# Nanobody substitutions at the interface with a DUF86 protein

The target was a DUF86 domain-containing protein from Methanobacteriaceae.

Target sequence: MSDNKSNSAKNELPPISPEALSSFQENSTTLIKETVSRSLKHYHEVEHHGENAPQILTTGLEFTTKMLEAAMSMGEVSLLEDELKWAKDRLPHDGVKMKQVLHRFKIYRDVIQETLPSEYATEITAFMDWMINYQQAMIE

Starting nanobody, numbered sequentially and not by an antibody scheme: QVQLVETGGGLVQPGGSLRLSCTASGFTFDRYFATWYRQAPGKQRELVAVIMSDGSRANYTDSVRGRFTISRDNTKNMVYLQMNSLKPEDTAVYYCNVFTGSSWGQGTQVTVSS

Folding the sequences together gives this model.
Amino acid sequence: MSDNKSNSAKNELPPISPEALSSFQENSTTLIKETVSRSLKHYHEVEHHGENAPQILTTGLEFTTKMLEAAMSMGEVSLLEDELKWAKDRLPHDGVKMKQVLHRFKIYRDVIQETLPSEYATEITAFMDWMINYQQAMIE
Amino acid sequence: QVQLVETGGGLVQPGGSLRLSCTASGFTFDRYFATWYRQAPGKQRELVAVIMSDGSRANYTDSVRGRFTISRDNTKNMVYLQMNSLKPEDTAVYYCNVFTGSSWGQGTQVTVSS
């Protein structure tokens, strides 16, 4: 088992630039809406959540967006680690599988890369890649 | 129902101090990191400070580092922001957030003017 402290120290990322943060904040609604739209095209999301899938996905992505914004503003991936660990046991009780969360993170990353100017997207997707790798490791 | 109430704002001269408080109710407070954000007129809401759920680590945006201190008391469901050496550019509405979904409190106005 890797040490939680060691992972936090090794995976520190610098705060993103003010310009990247502004671009992310200005586009947050669009990023969430497009990610929800793409996520709903997978039958397992509809089958799992039924007709409430849009609201459940939107609420989850709003939490992810707040968490990501805070981590990027401060260069603090340990915040992401704490929140992802906390969610590990809770999401299955809410009917959300960790693999579905991982899939949504990948979609969200792609939407960020496609929506924001590439120089800003590069800074932001570094944090999303950290989250994706961490979530993948918790599944495996 | 989750509620966040910010208090402690006011009018202060440059160099002054204020202590903001955030009372949270309706959820398990000690599971979540807490933040203070601020929004100046015509600007986007910006993160000011963050504190881990257990209070063990805090971090700050560069413009307030060394002047502001975030703290929390999980036994009282309170988050605080001690603001020292205030400057006119700190003028804003300040909001706390303790992972409460999509809602924000009303905020508390801080005005720093000579």
């Amino acid at each position: 088992m890797s040490d939680n402290k060691s992972n936090s120290a090794k995976n520190e990322l610098p705060p993103i630039s003010p310009e990247a943060l502004s671009s992310f904040q200005e586009n947050s609604t669009t990023l969430i809406k497009e990610t929800v739209s793409r996520s709903l095209k997978h039958y397992h999301e509809v089958e799992h959540h039924g007709e409430n899938a849009p609201q459940i996905l939107t609420t989850g992505l709003e939490f992810t967006t707040k968490m990501l914004e805070a981590a990027m503003s401060m260069g603090e991936v340990s915040l992401l680690e704490d929140e992802l660990k906390w969610a590990k046991d809770r999401l299955p009780h809410d009917g959300v599988k960790m693999k579905q969360v991982l899939h949504r993170f990948k979609i969200y990353r792609d939407v960020i890369q496609e929506t924001l100017p590439s120089e800003y997207a590069t800074e932001i997707t570094a944090f999303m890649d950290w989250m994706i790798n961490y979530q993948q490791a918790m599944i495996e | 129902q989750v509620q966040l109430v910010e208090t402690g704002g006011g009018l202060v001269q440059p160099g002054g101090s204020l202590r903001l408080s955030c009372t949270a109710s309706g959820f398990t407070f000690d599971r979540y990191f807490a933040t203070w954000y601020r929004q100046a007129p015509g600007k986007q809401r910006e993160l000011v400070a963050v504190i881990m759920s257990d209070g063990s680590r805090a971090n700050y945006t560069d413009s307030v580092r060394g002047r502001f201190t975030i703290s929390r008391d999980n036994t009282k469901n309170m988050v605080y922001l001690q603001m020292n050496s205030l400057k006119p550019e700190d003028t804003a509405v300040y909001y706390c957030n303790v992972f409460t979904g999509s809602s924000w409190g009303q905020g508390t106005q801080v005005t720093v003017s000579s």

All structures and changes in binding described here were predicted, and none was measured.

## CDR1 and CDR3 against the target's helices

The first mutant carried Arg31Glu in CDR1, where the arginine had rested against target Trp86. Predicted affinity rose, and this became the working design. Glu31 kept the Trp86 contact, while contacts shifted in the binder's other loops. A negative charge may have suited this position better because target Arg90 lay nearby.

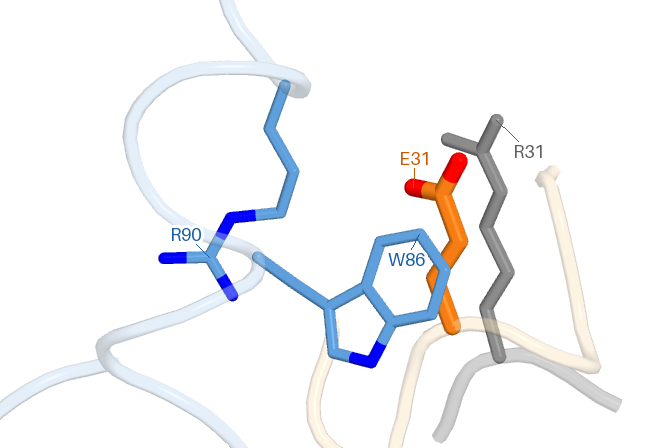
Arg31Glu beside target Trp86 and Arg90, with the old side chain in gray, the new one in orange and target residues in blue. Throughout, dashed lines are the polar contacts of just the one model drawn; the text counts only contacts that most of the models share.

Gly101Ile replaced a CDR3 glycine that only grazed target Lys66. Computed binding went down sharply, and the glycine stayed. The isoleucine also made only marginal contact with Lys66, so its bulk added no packing. The contacts did not explain the size of the loss.

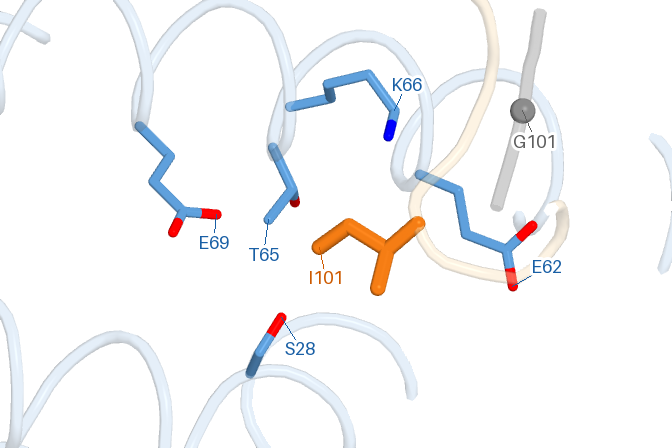
Gly101Ile near target Glu62, Thr65 and Lys66, with the old binder laid onto the new pose.

Glu31Phe + Phe33Asn + Val50Gly altered CDR1 and CDR2 together. Glu31 had touched target Trp86, and Val50 target Met74 and Leu79. Phe33 had sat among target Met67, Ala70, Leu79 and Glu83, with its backbone hydrogen-bonded to Glu83. Predicted affinity was far lower than for the working design, and the mutant could not be placed reliably on the target. Loss of hydrophobic packing at positions 33 and 50 was a plausible cause, though the substitutions could not be separated.

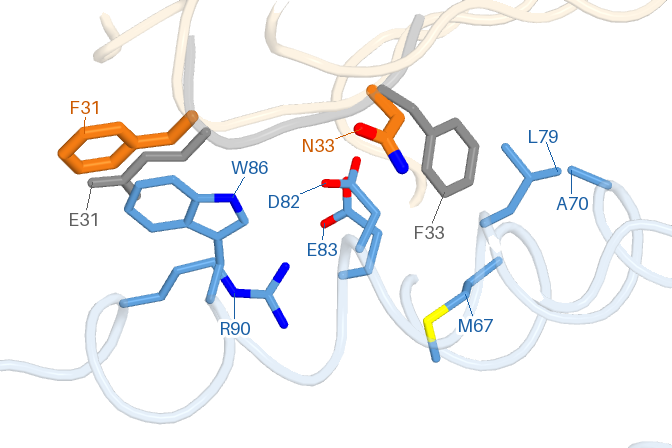
Phe33Asn and Glu31Phe laid onto the earlier design's pose, near target Met67, Leu79, Glu83 and Trp86.

In CDR3, Phe99Arg exchanged a ring that lay against target Phe63 and Lys66 for a charged side chain. Predicted affinity fell steeply. No dependable model of the complex emerged, but arginine probably made a poor neighbor for both a nonpolar ring and a positively charged lysine.

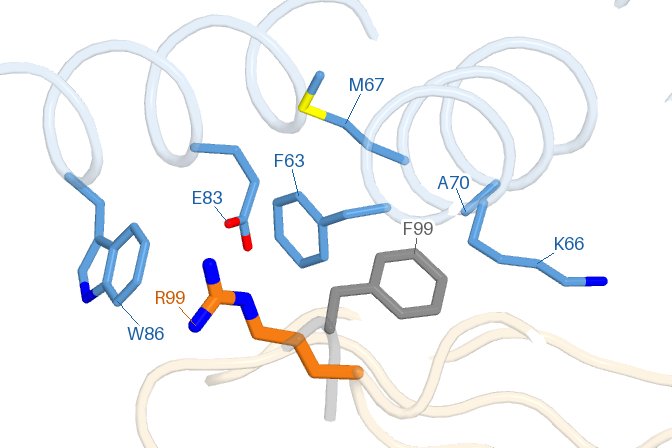
Phe99Arg with target Phe63, Lys66 and Met67.

Ser102Glu, also in CDR3, removed a serine that touched and hydrogen-bonded to target Glu62. The mutant had much lower predicted affinity and was set aside. Glu102 found no lasting contact with the target, probably because the two carboxylates repelled each other where serine had been able to donate a hydrogen bond.

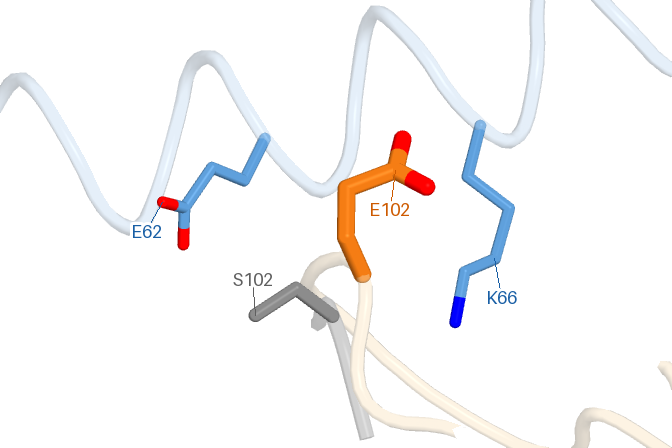
Ser102Glu with target Glu62 and Lys66.

Glu31Arg + Phe33Met + Phe99Leu restored the starting residue beside target Trp86 and replaced two rings. Phe33 had contacted target Met67, Ala70, Leu79 and Glu83, and Phe99 target Phe63 and Lys66. Computed binding went down by a wide margin, and the binding pose became uncertain. Methionine and leucine may have lacked the shape of the rings despite being hydrophobic, but undoing the favorable substitution at position 31 could also have contributed.

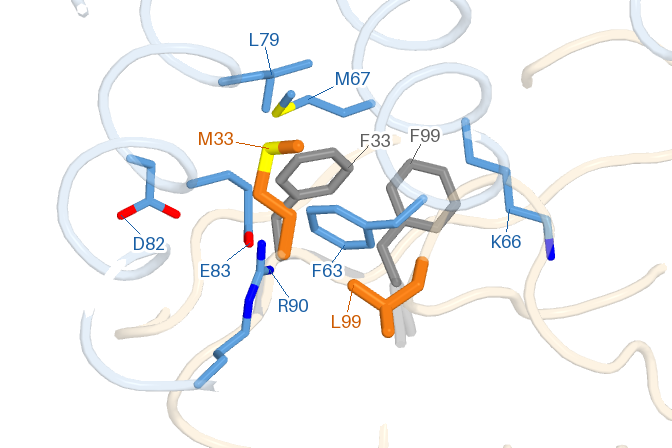
Phe33Met and Phe99Leu laid onto the earlier design's pose, near target Phe63, Lys66, Met67 and Leu79.

Phe33Val changed only the CDR1 ring that met target Met67, Ala70, Leu79 and Glu83. Predicted affinity fell far below that of the working design, which still carried just Arg31Glu. There was no trustworthy pose to inspect. Valine was presumably too short to reach across the largely nonpolar patch that phenylalanine had covered.

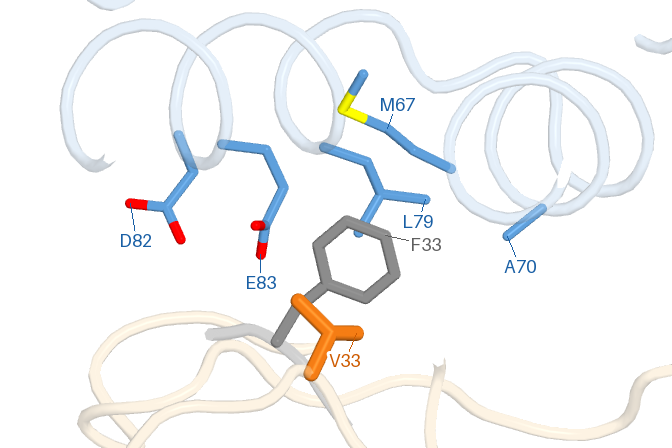
Phe33Val among target Met67, Ala70, Leu79 and Glu83.

## CDR2 and the target's acidic residues

Ser53Arg + Ala58Thr + Ser102Asn combined two CDR2 substitutions with one in CDR3. Ser53 had hydrogen-bonded to target Asp82 through both backbone and side chain, Ala58 had no stable contact, and Ser102 had bonded to target Glu62. Computed binding went up, and all three entered the working design. Arg53 formed a salt bridge with target Glu83 and lay against Trp86, whereas Thr58 had no steady partner and Asn102 only brushed target Glu62. The arginine's charge and reach offered a likely explanation, but this mutant alone could not assign the credit.

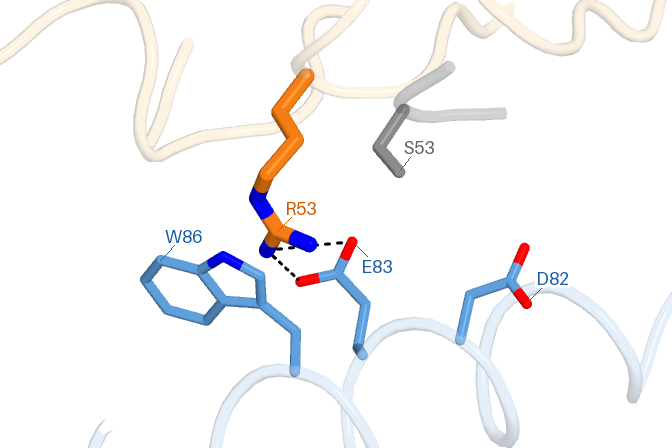
Ser53Arg with target Asp82, Glu83 and Trp86.

Arg53Phe + Arg57Leu + Asn59Phe made three polar CDR2 positions hydrophobic. Arg53 had engaged target Glu83 and Trp86, while Arg57 had paired with target Asp82 and bonded to the backbone of Ser78. Asn59 had touched target Met74 and bonded to Glu76. Predicted affinity was much lower, and the substitutions were dropped. The complex could not be modelled with confidence, plausibly because none of the new side chains could offer a charge or hydrogen bond to these acidic residues.

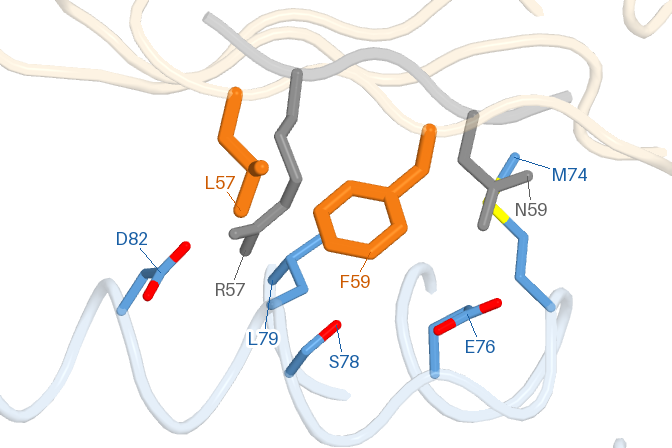
Asn59Phe and Arg57Leu near target Met74, Glu76, Ser78 and Asp82.

## The CDR3 and CDR2 sides of the interface

Gly101Ile was then made in the updated working design, where the glycine lightly touched target Glu62 and Lys66. Predicted affinity rose greatly, and the substitution was kept. Ile101 nestled against target Glu62, Thr65 and Lys66 and made a backbone-to-backbone hydrogen bond with Glu62. Binder Phe33 also gained packing with target Lys66 and Ala70, and a bond from its backbone to Lys66.

The same substitution had been strongly unfavorable before Ser53Arg + Ala58Thr + Ser102Asn. One or more of those changes may have seated CDR3 so that the isoleucine could reach the helix.

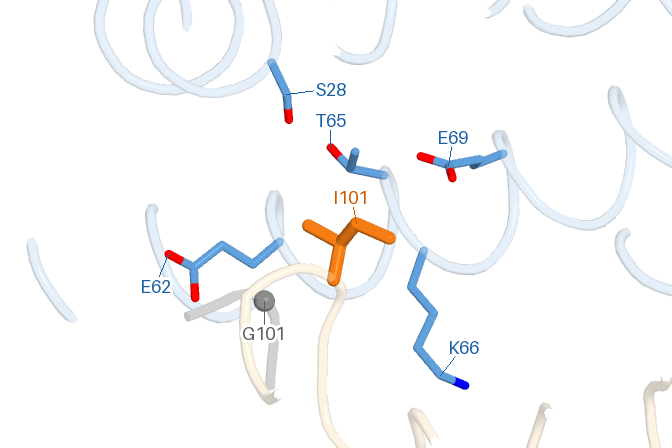
Gly101Ile with target Glu62, Thr65, Lys66 and Glu69.

Arg53Ser returned the starting serine to the CDR2 position that paired with target Glu83 and leaned on Trp86. Computed binding went down steeply, so arginine was retained. Serine hydrogen-bonded to target Asp82 instead. Despite some new contacts elsewhere, binder Tyr32 lost target Phe63 and binder Phe33 lost target Lys66. This reversion isolated the value of Arg53 in the working design, and suggested that its salt bridge and packing also helped hold CDR1 in place.

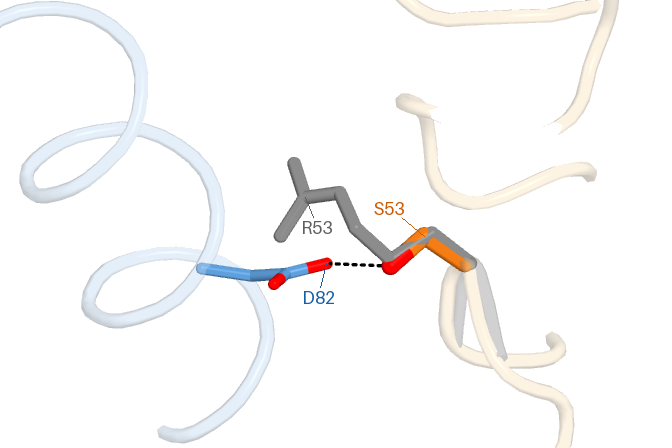
Arg53Ser beside target Asp82, with the old binder laid onto the new pose.

Ile101Asn put a polar side chain of similar size at the CDR3 position that rested on target Glu62, Thr65 and Lys66. Predicted affinity was lower, and isoleucine stayed. Asparagine still touched Thr65 and Lys66 but lost the packing and backbone bond with Glu62. A branched hydrocarbon probably fitted the nonpolar parts of these target side chains better than an amide.

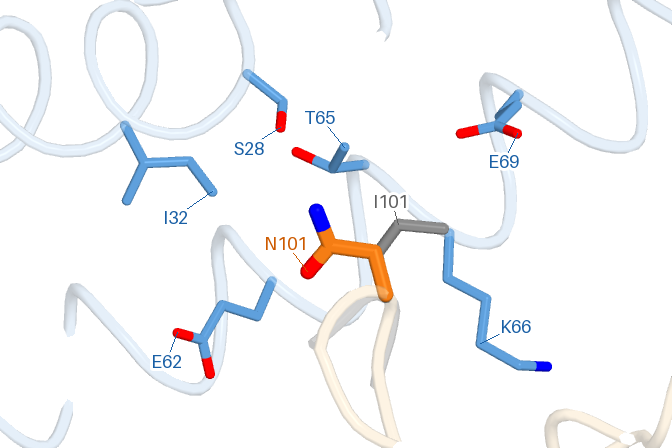
Ile101Asn with target Glu62, Thr65 and Lys66.

Arg53Trp + Asn59His + Val98Ala spanned both loops. Arg53 had contacted target Glu83 and Trp86, Asn59 had met target Met74 and Glu76, and the backbone of Val98 had bonded to target Lys66. Predicted affinity fell a long way, and no reliable pose was found. Tryptophan could not have supplied the salt bridge, which fitted the result with serine at position 53, but each substitution's share remained unknown.

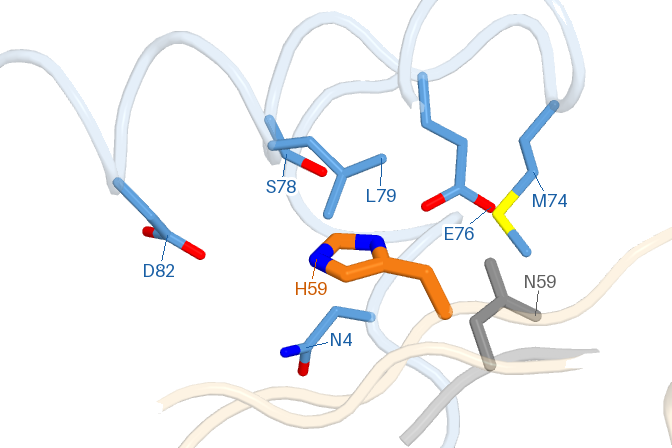
Asn59His near target Met74, Glu76, Ser78 and Leu79.

## The CDR1 patch and its polar surroundings

Phe33Ile replaced a residue that by now touched target Phe63, Lys66, Met67, Ala70, Leu79 and Glu83, and bonded to Lys66 through its backbone. Computed binding went down. Isoleucine kept only the Glu83 contact, while binder Tyr32 parted from target Phe63 and framework Tyr37 lost its hydrogen bond to target Glu69. As with valine, a branched aliphatic side chain seemed unable to fill the space of a flat ring.

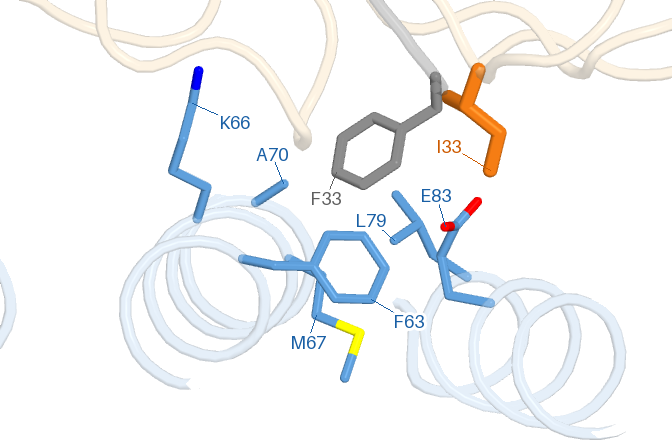
Phe33Ile among target Phe63, Lys66, Met67, Ala70, Leu79 and Glu83.

Phe33Tyr added a hydroxyl to the working design's ring in that same patch, between target Phe63, Met67, Ala70 and Leu79. Predicted affinity was far lower, and phenylalanine remained. Tyrosine touched only target Leu79 and Glu83, and binder Tyr32 and Tyr37 lost the same contacts as with isoleucine. The hydroxyl probably lacked room or a polar partner there, so being aromatic was not enough.

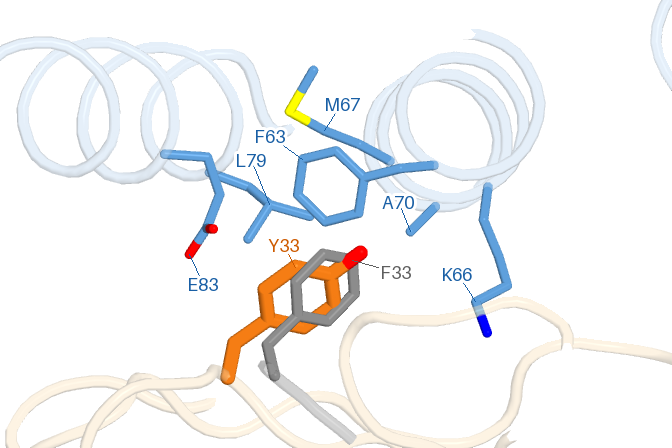
Phe33Tyr with target Phe63, Met67, Ala70, Leu79 and Glu83.

Tyr32Arg + Arg57Asn + Ile101Val changed a residue in each CDR. Tyr32 had lain against target Phe63, and Ile101 against target Glu62, Thr65 and Lys66. Arg57 had formed salt bridges with target Glu76 and Asp82 and hydrogen bonds with Ser78. Computed binding went down heavily. Arg32 paired with target Glu83 and touched Trp86, but Asn57 had no lasting contact and Val101 made only a backbone bond to target Lys66. The new contacts apparently could not offset those lost, although no single substitution could be blamed.

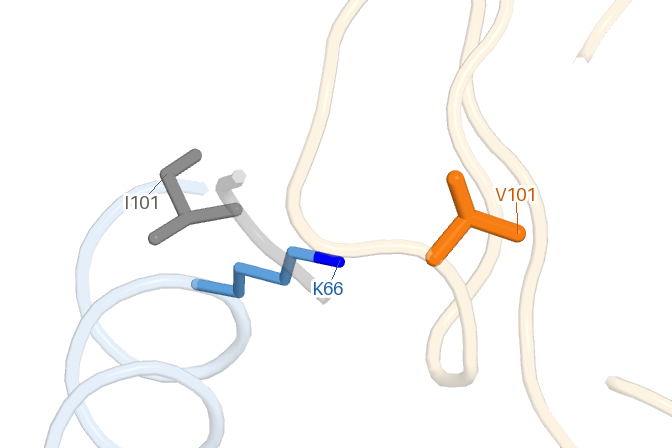
Ile101Val beside target Lys66, with the old binder laid onto the new pose.

Asn59Gly removed the CDR2 side chain that touched target Met74 and Glu76 and hydrogen-bonded to the latter. Predicted affinity fell sharply, leaving the working design unchanged. Glycine only skimmed target Met74 and Leu79, and binder Phe33 lost its packing with target Ala70 and Leu79 and its backbone bond to Lys66. Asn59 may therefore have steadied the wider interface as well as making its own contacts.

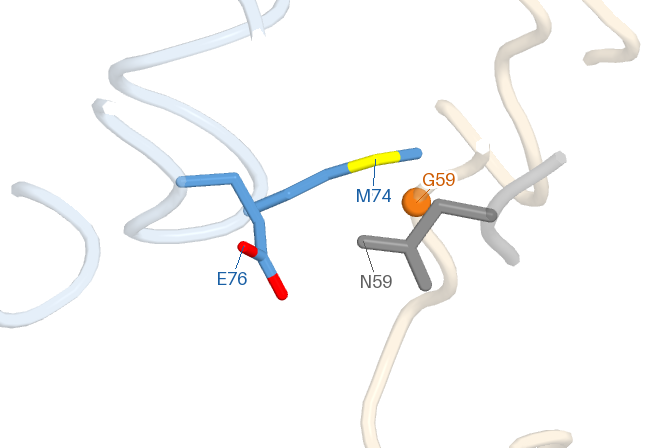
Asn59Gly with target Met74 and Glu76.

## The interface as a whole

The best design overall carried Arg31Glu + Ser53Arg + Ala58Thr + Gly101Ile + Ser102Asn. Its predicted affinity was far higher than that of the starting nanobody, and its interface was modelled with confidence.

Final sequence: QVQLVETGGGLVQPGGSLRLSCTASGFTFDEYFATWYRQAPGKQRELVAVIMRDGSRTNYTDSVRGRFTISRDNTKNMVYLQMNSLKPEDTAVYYCNVFTINSWGQGTQVTVSS

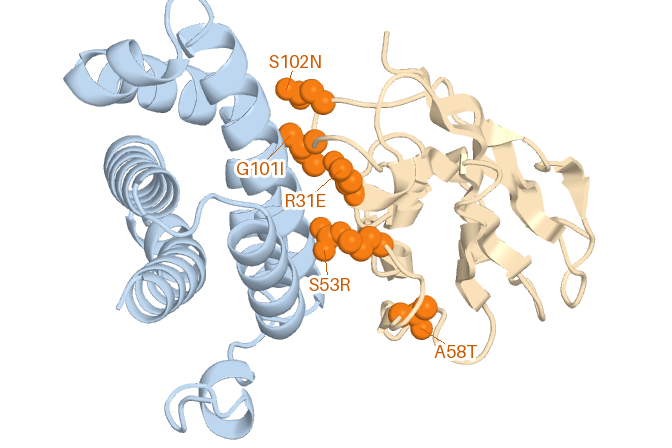
The whole final complex, with the target in pale blue, the binder in pale orange and the side chains that differ from the start as orange spheres.

The predictions favored a hydrophobic center with well-matched polar contacts around it. Binder position 33 called for phenylalanine, reaching target Phe63, Met67, Ala70 and Leu79. In CDR2 they favored Arg53 against target Glu83 and Trp86, and Asn59 against target Met74 and Glu76. Arg57 paired with target Glu76 and Asp82, though it was only ever replaced alongside other residues. At position 31, glutamate was preferred to arginine and formed a salt bridge with target Arg90 in the final model.

In CDR3 the predictions favored a neutral hydrogen-bonding residue at position 102, facing target Glu62. They also favored isoleucine at 101, but only once positions 53, 58 and 102 had changed, so a rejected substitution could be worth retrying in a new background. The changes to avoid were a smaller side chain or an added hydroxyl at 33, arginine in place of Phe99, glutamate at 102, asparagine in place of Ile101, and removal of the CDR2 side chains that met the target's acidic residues.